# Substitutions in a minibinder against a CPCC family protein

The target is a CPCC family cysteine-rich protein from Burkholderiaceae, or possibly one domain of it. Its site is made mostly of loops, with a few helical residues, and mixes hydrophobic side chains with histidines and charged groups.

Target sequence: MDLELDCQCDCCDYLTLSKKGDSQLCPVCFWEDDPACSFTKADARSEANHGLTLREARESFCRIGASCDDMLAHVLPPHARTHFRRVSRAE

Starting binder, 91 residues: MLSKKEEIIKKLKKFRKNVSTPKSKKIFFEIYDDIRTSEFSYEELKELFDEVFSIHKKIKKFKKKTKLERRALNNALTMLLALEVLKEKFQ

Modelled complex:
């Protein structure tokens, strides 16, 4: 598998994207990387993510391991996430 | 009457034809839901994996990918990971 993925998903912190702000779907948590949503716009609602905000998605991921309840059946199980690196954010 | 595997292969061929168009997103979600909600033999999983892998290789060879093609490549990777997880139960 090609590991040239060096862009971090804003929701789950895994390096799962080839380009930021490109509407790519994170295979780990199923958050779509919508350029309208970012850490500086964490309360903006994302139509691509069915009205979720980044703040809500991050909280959900910490709680259940998915960007929202509806994505729980779609996400990569924890043991398979080792295909990707995860980088802690400072804060 | 088509088996679930044959239905998915039909949708994968449609996905392959649409990797450069907006239609690929909806087709991907239809395929992904089918993969995650169905049961398959190992041989069926192998066939599905090979079909998705062929699509992934096709898109990866594009020299200058559009946004839609980068998204489709990401979607193909997501399908490969899901199929890999399902194949684990046979090991």
């Amino acid at each position: 598998m090609d590991l040239e993925l060096d862009c971090q998903c804003d929701c789950c912190d895994y390096l799962t994207l080839s380009k930021k702000g490109d509407s790519q779907l994170c295979p780990v948590c199923f958050w779509e990387d919508d350029p309208a949503c970012s850490f500086t716009k964490a309360d903006a609602r994302s139509e691509a993510n069915h009205g979720l905000t980044l703040r809500e998605a991050r909280e959900s991921f910490c709680r259940i391991g998915a960007s929202c309840d509806d994505m729980l059946a779609h996400v990569l199980p924890p043991h398979a996430r080792t295909h990707f690196r995860r980088v802690s954010r400072a804060e | 009457m088509l088996s679930k595997k044959e239905e998915i292969i039909k949708k994968l061929k449609k996905f392959r034809k649409n990797v450069s168009t907006p239609k690929s997103k909806k087709i991907f979600f239809e395929i992904y839901d089918d993969i995650r909600t169905s049961e398959f033999s190992y041989e069926e999983l192998k066939e599905l994996f090979d079909e998705v892998f062929s699509i992934h290789k096709k898109i990866k060879k594009f020299k200058k990918k559009t946004k839609l093609e980068r998204r489709a490549l990401n979607n193909a990777l997501t399908m490969l990971l899901a199929l890999e997880v399902l194949k684990e139960k046979f090991q």

All structures and outcomes here are computed predictions, not laboratory measurements.

At the start, binder helix 2 lies against target Leu25, Phe30 and His74, while helix 4 runs from target Asp22 past Pro27 and Phe84 to His79. Each mutant is made from the working design, meaning the best so far, and compared with it. Substituted residues are always the binder's.

Mutant 1. Let's talk about phenylalanine in place of Arg36, arginine in place of Leu81, lysine in place of Glu84 and tyrosine in place of Glu88. Together they badly hurt predicted binding. Originally, Arg36 hydrogen-bonds to the target backbone, Glu88 bonds to target His79, and Leu81 nestles among target Pro27, Leu76, His83 and Phe84. The mutant cannot be placed reliably, so its contacts are unknown. Burying a charge at position 81 is one plausible cost.

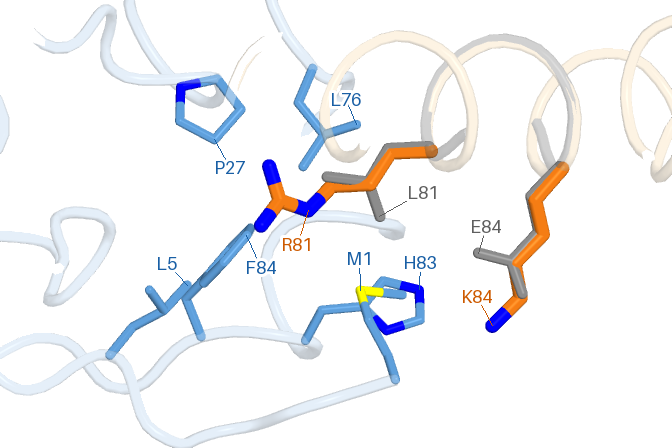
Arginine in place of Leu81 and lysine in place of Glu84, overlaid on the earlier pose, with old side chains gray, new ones orange and target residues, including Pro27 and Phe84, blue. The close-ups each come from a single predicted structure, whose polar contacts are dashed; the text goes by what most predictions agree on, which may be fewer bonds.

Mutant 2. With glutamine in place of Arg70, the binder is predicted to hold the target far less firmly. Arginine forms a salt bridge with target Asp22, whereas neutral glutamine finds no lasting partner. The bridge apparently outweighs any repulsion from nearby target Lys19.

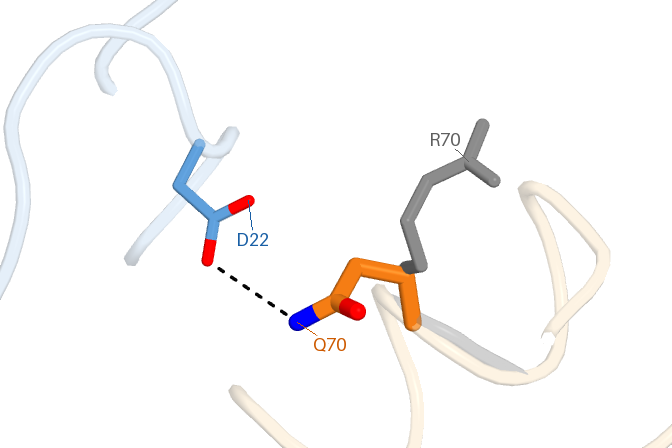
Glutamine in place of Arg70 near target Asp22, with the old binder overlaid on the new pose.

Mutant 3. The mutant with arginine in place of Glu84 is expected to lose affinity. Glutamate has no steady contact, and arginine only grazes target Met1 and His83. Binder Asn74 gains packing on target Gln24, but binder Phe29 and Leu81 lose target Phe30 and His83 respectively, so the cost may be indirect.

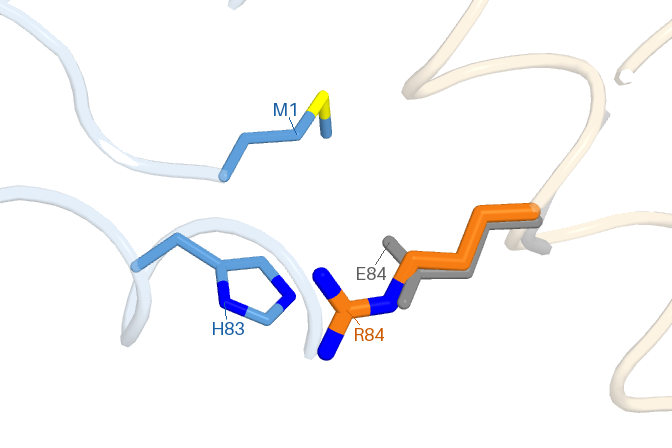
Arginine in place of Glu84, with target Met1 and His83.

Mutant 4. Against the working design, arginine in place of Lys67, histidine in place of Arg71, proline in place of Leu81 and aspartate in place of Glu88 are predicted to make a much poorer binder. Positions 67 and 71 gain bonds around target Asp22, but proline loses target Pro27 and His83, and the shorter aspartate hardly reaches target His79. Proline also lacks the backbone hydrogen a helix needs, so it may unsettle helix 4.

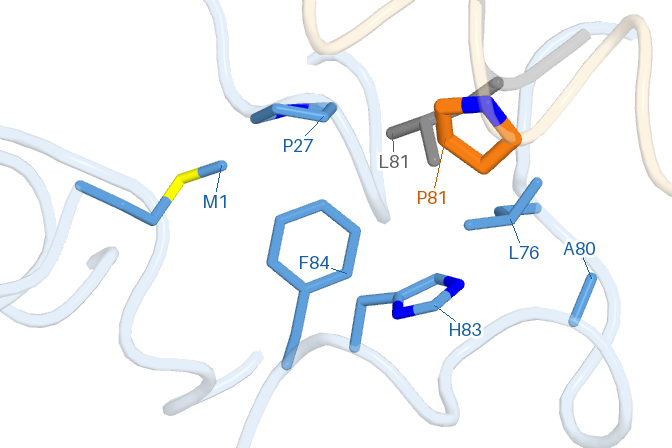
Proline in place of Leu81, with target Pro27, Leu76, His83 and Phe84.

Mutant 5. For this binder, glutamate in place of Lys25, serine in place of Asn74, threonine in place of Asn75 and isoleucine in place of Leu81 greatly hinder predicted binding. The charge reversal removes a salt bridge to target Glu32, although serine preserves the hydrogen bond to target Leu25's backbone. Isoleucine trades target Leu76 and His83 for Leu5, and the binder shifts. No substitution can be blamed alone.

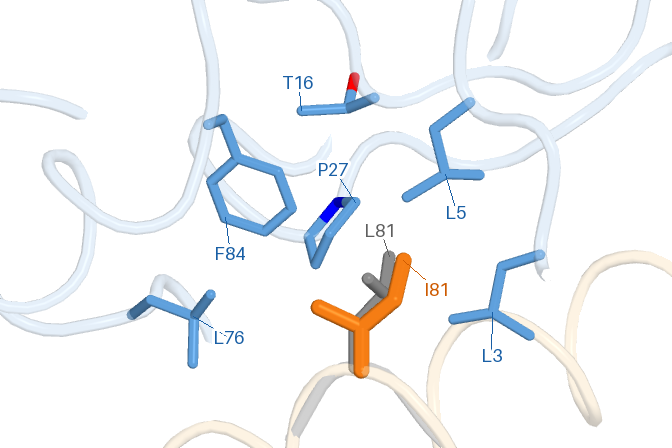
Isoleucine in place of Leu81 near target Leu5, Pro27 and Phe84, with the old binder overlaid on the new pose.

Mutant 6. Let's talk about isoleucine in place of Thr78. It helps predicted binding. Threonine rests on target Pro27 and Phe30; isoleucine keeps both and adds Leu25. Both side chains branch close to the backbone, but isoleucine is larger and lacks the hydroxyl, which probably suits this hydrophobic patch. Binder Arg70 and Asn74 also gain packing, though binder Phe29 loses some. This mutant becomes the working design.

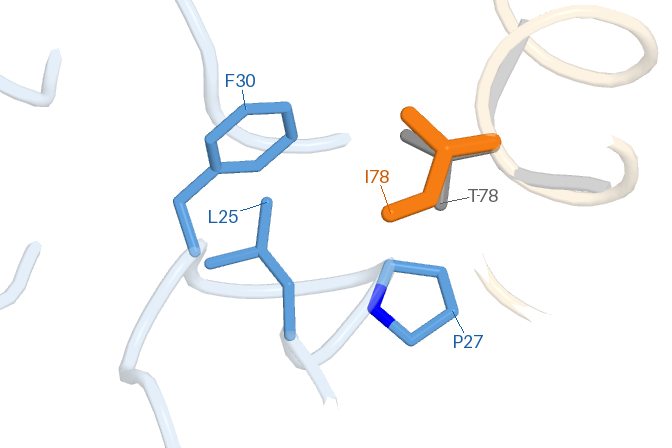
Isoleucine in place of Thr78, with target Leu25, Pro27 and Phe30.

Mutant 7. With tryptophan in place of Arg36, the binder is predicted to hold the target about as firmly. Arginine leans on target His74, while tryptophan merely brushes Ala73, His74 and Pro77 there. Gains elsewhere, including a hydrogen bond from binder Asp33 to target His74, may compensate. Arg36 stays.

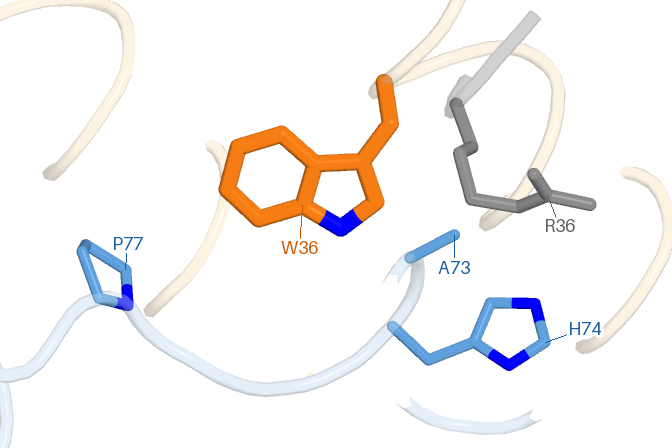
Tryptophan in place of Arg36, with target Ala73, His74 and Pro77.

Mutant 8. The mutant with tryptophan in place of Tyr32, phenylalanine in place of His56, histidine in place of Leu77 and asparagine in place of Ala82 is expected to gain affinity. Position 56, previously unengaged, now covers target Met1 and Leu3, and position 77 adds target Met1 to Leu3 and Phe84. Tryptophan keeps tyrosine's contacts with target Phe30 and His74, while position 82 remains without a partner. Better packing around the target's N-terminus is a reasonable explanation, but no substitution is tested alone. All four join the working design.

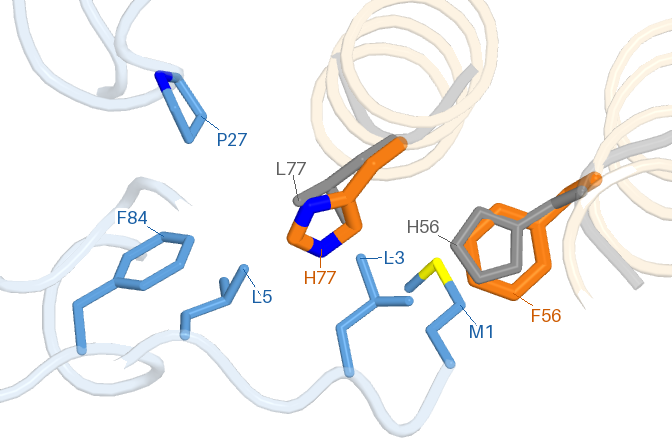
Histidine in place of Leu77 and phenylalanine in place of His56, with target Met1, Leu3 and Phe84.

Mutant 9. Against the new working design, proline in place of Lys60, alanine in place of Lys67, methionine in place of Leu81 and valine in place of Glu88 are predicted to make a poorer binder. Hydrogen bonds from position 60 to target Asp2's backbone and from 88 to target His79 disappear. Alanine scarcely reaches target Asp22, and methionine exchanges target Pro27 for Leu76. These losses may add up.

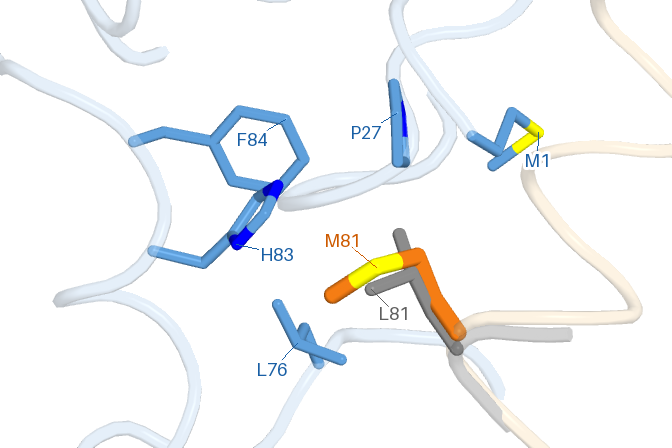
Methionine in place of Leu81, with target Pro27, Leu76 and Phe84.

Mutant 10. For this binder, threonine in place of Lys60, isoleucine in place of Arg71, leucine in place of Asn74 and isoleucine in place of Leu81 severely hinder modelled binding. The first three give up hydrogen bonds to the target backbone at Asp2, Ser23 and Leu25, plus a salt bridge to target Glu32. Position 81 retains only target Phe84. The binder moves, perhaps because those directional bonds help align it.

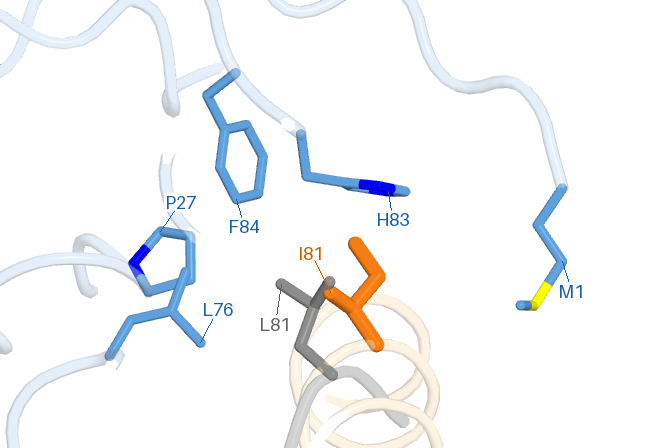
Isoleucine in place of Leu81, with target Pro27, His83 and Phe84.

Mutant 11. Let's talk about methionine in place of Glu84. It leaves predicted binding essentially unchanged. A glancing contact with target Met1 becomes proper packing, yet brings no clear benefit, suggesting a peripheral position. Glu84 stays.

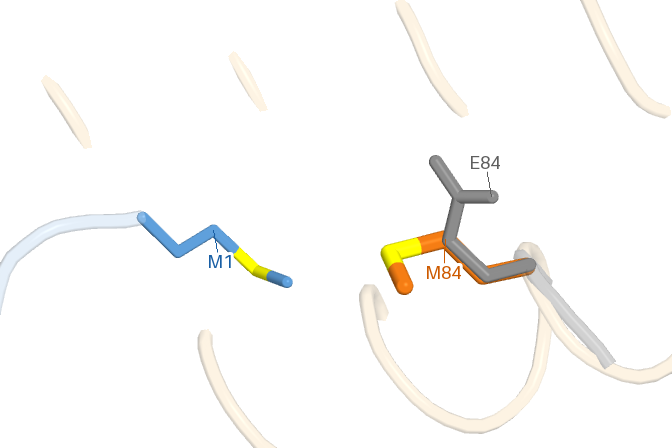
Methionine in place of Glu84, with target Met1.

Mutant 12. With methionine in place of Asn74, the binder is predicted to hold on about as firmly. Asparagine packs against target Gln24 and Leu25 and hydrogen-bonds to the latter's backbone. Methionine lies against target Leu5 and Gln24, so new hydrophobic contact may repay the lost bond. Asn74 is kept.

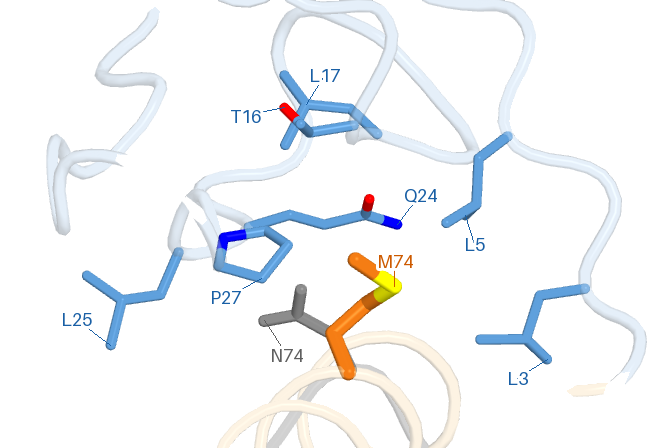
Methionine in place of Asn74, with target Leu5, Gln24 and Leu25.

Mutant 13. The mutant with isoleucine in place of Phe29, phenylalanine in place of His77 and tryptophan in place of both Ile78 and Val85 is expected to lose much affinity. Position 29 lets go of target Leu25 and Phe30, position 78 also leaves Leu25, and position 77 swaps target Phe84 for Leu5. Binder Arg71 loses its polar bonds too. New contacts from Trp85 to target His79 and Ala80 apparently cannot compensate.

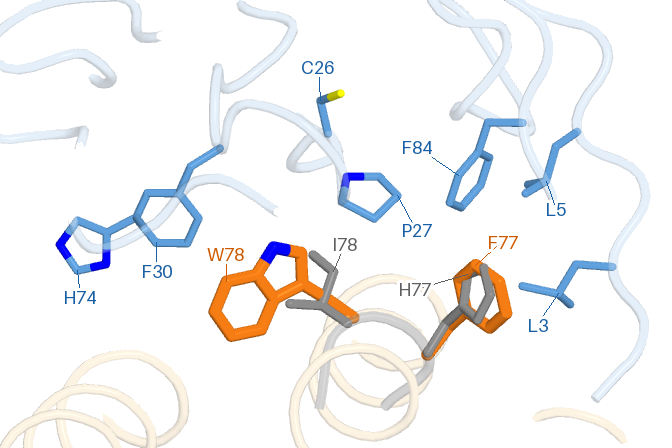
Phenylalanine in place of His77 and tryptophan in place of Ile78, with target Leu3, Pro27 and Phe30.

Mutant 14. Against the working design, histidine in place of Arg71 is predicted to leave binding much the same. Arginine bonds to target Ser23's backbone and Glu32; histidine instead bonds to target Asp22's backbone and rests on Ser23 and Gln24. This salt bridge therefore seems replaceable, though Arg71 stays.

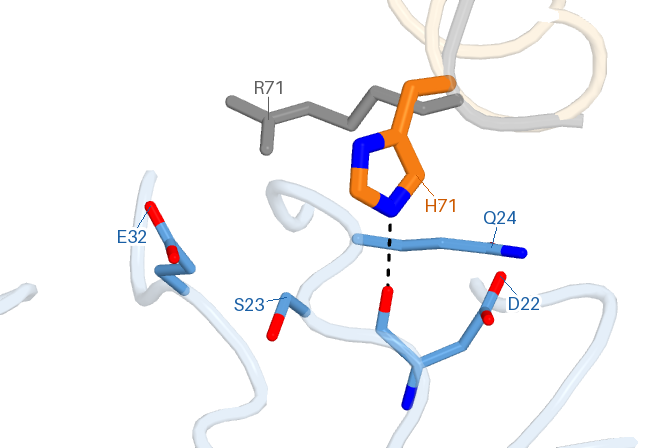
Histidine in place of Arg71, with target Asp22, Ser23, Gln24 and Glu32.

Mutant 15. For this binder, histidine in place of Trp32, asparagine in place of Arg70, leucine in place of His77 and methionine in place of Ile78 strongly hinder predicted binding. Position 32 keeps its partners and 78 adds target Phe30, but 77 trades target Leu3 and Phe84 for Leu5. At position 70, the salt bridge to target Asp22 becomes a hydrogen bond. Mutant 2 makes that lost charge a likely contributor.

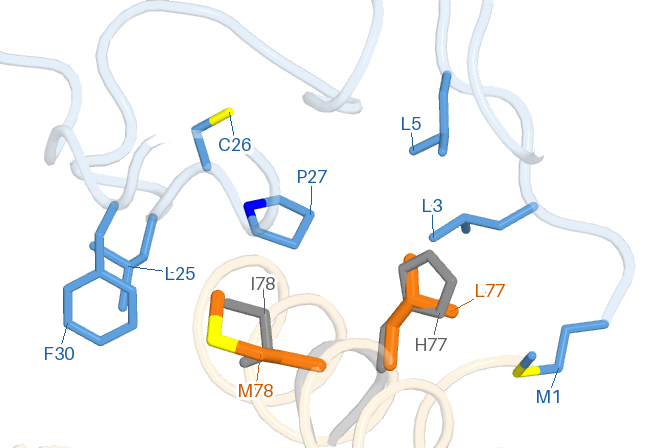
Methionine in place of Ile78 and leucine in place of His77, with target Leu3, Leu25 and Phe30.

Mutant 16. Let's talk about leucine in place of Lys67, phenylalanine in place of Leu80, tryptophan in place of Leu81 and aspartate in place of Glu84. They hurt predicted binding greatly. Position 67 still meets target Asp22 and 84 remains marginal, but 80 loses target Met1 and 81 loses target Pro27. Contacts from helix 2 to target His74 also thin out, suggesting that the bulky rings disturb how the binder sits.

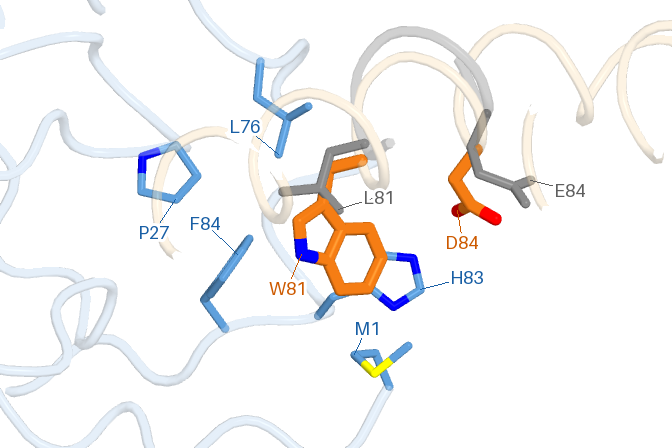
Tryptophan in place of Leu81 and aspartate in place of Glu84, with target Pro27, His83 and Phe84.

Mutant 17. With tyrosine in place of His77, the binder's predicted hold is about as firm. The larger ring keeps target Met1, Leu3 and Phe84 and adds Leu5 and Pro27. However, binder Lys60 and Leu81 lose packing on target Leu3 and His83 respectively, possibly cancelling the gain. His77 remains.

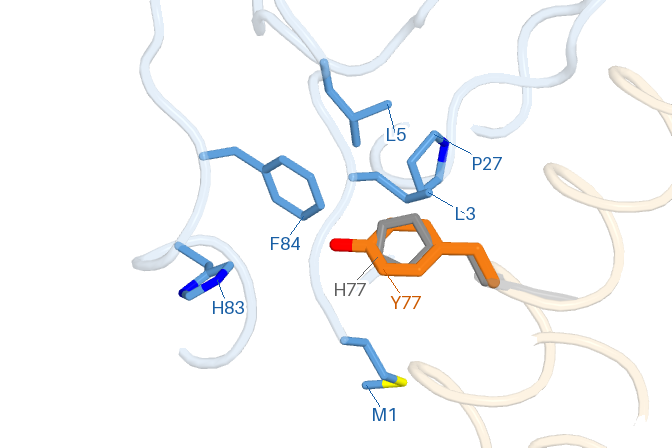
Tyrosine in place of His77, with target Leu3, Leu5, Pro27 and Phe84.

Mutant 18. The mutant with tyrosine in place of Phe28 is expected to lose affinity. Phenylalanine sits against target Leu25 and Phe30, whereas tyrosine only skims them, and binder Trp32 loses its packing on target Phe30 and His74. The added hydroxyl probably fits poorly in this hydrophobic cluster.

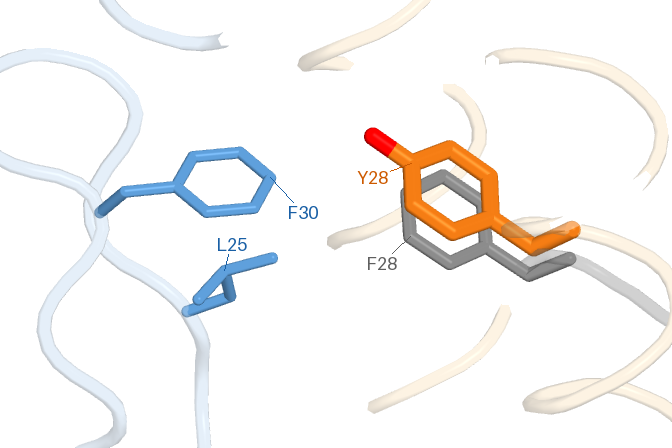
Tyrosine in place of Phe28, with target Leu25 and Phe30.

The best design overall is mutant 8, carrying Trp32, Phe56, His77 and Asn82 along with Ile78 from mutant 6. It is predicted to bind far better than the start, and its interface is modelled with confidence.

Final binder: MLSKKEEIIKKLKKFRKNVSTPKSKKIFFEIWDDIRTSEFSYEELKELFDEVFSIFKKIKKFKKKTKLERRALNNAHIMLLNLEVLKEKFQ

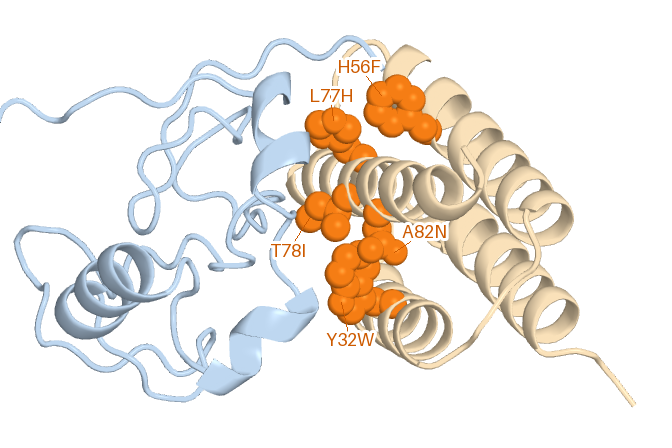
The whole final complex, with the target pale blue, the binder pale orange and side chains that differ from the start as orange spheres.

The predictions favor close hydrophobic cover of target Leu25, Pro27 and Phe30, supplied by aromatic rings at binder positions 28, 29 and 32 and isoleucine at 78. They also favor leucine at 81 against target Pro27, His83 and Phe84: every mutant replacing it fares worse, though always with other substitutions present. Rings at binder positions 56 and 77 appear to suit target Met1 and Leu3, but their benefit is seen only as part of a group.

Among polar contacts, the clearest preference is for binder Arg70 opposite target Asp22. The case for binder Lys25, Lys60 and Glu88 rests on combined substitutions, while positions 36, 71, 74, 77 and 84 each tolerate an alternative. The predictions argue against removing the charge at 70, adding a hydroxyl at 28 or placing arginine at 84, and, less directly, against proline, charge or a bulky ring at 81.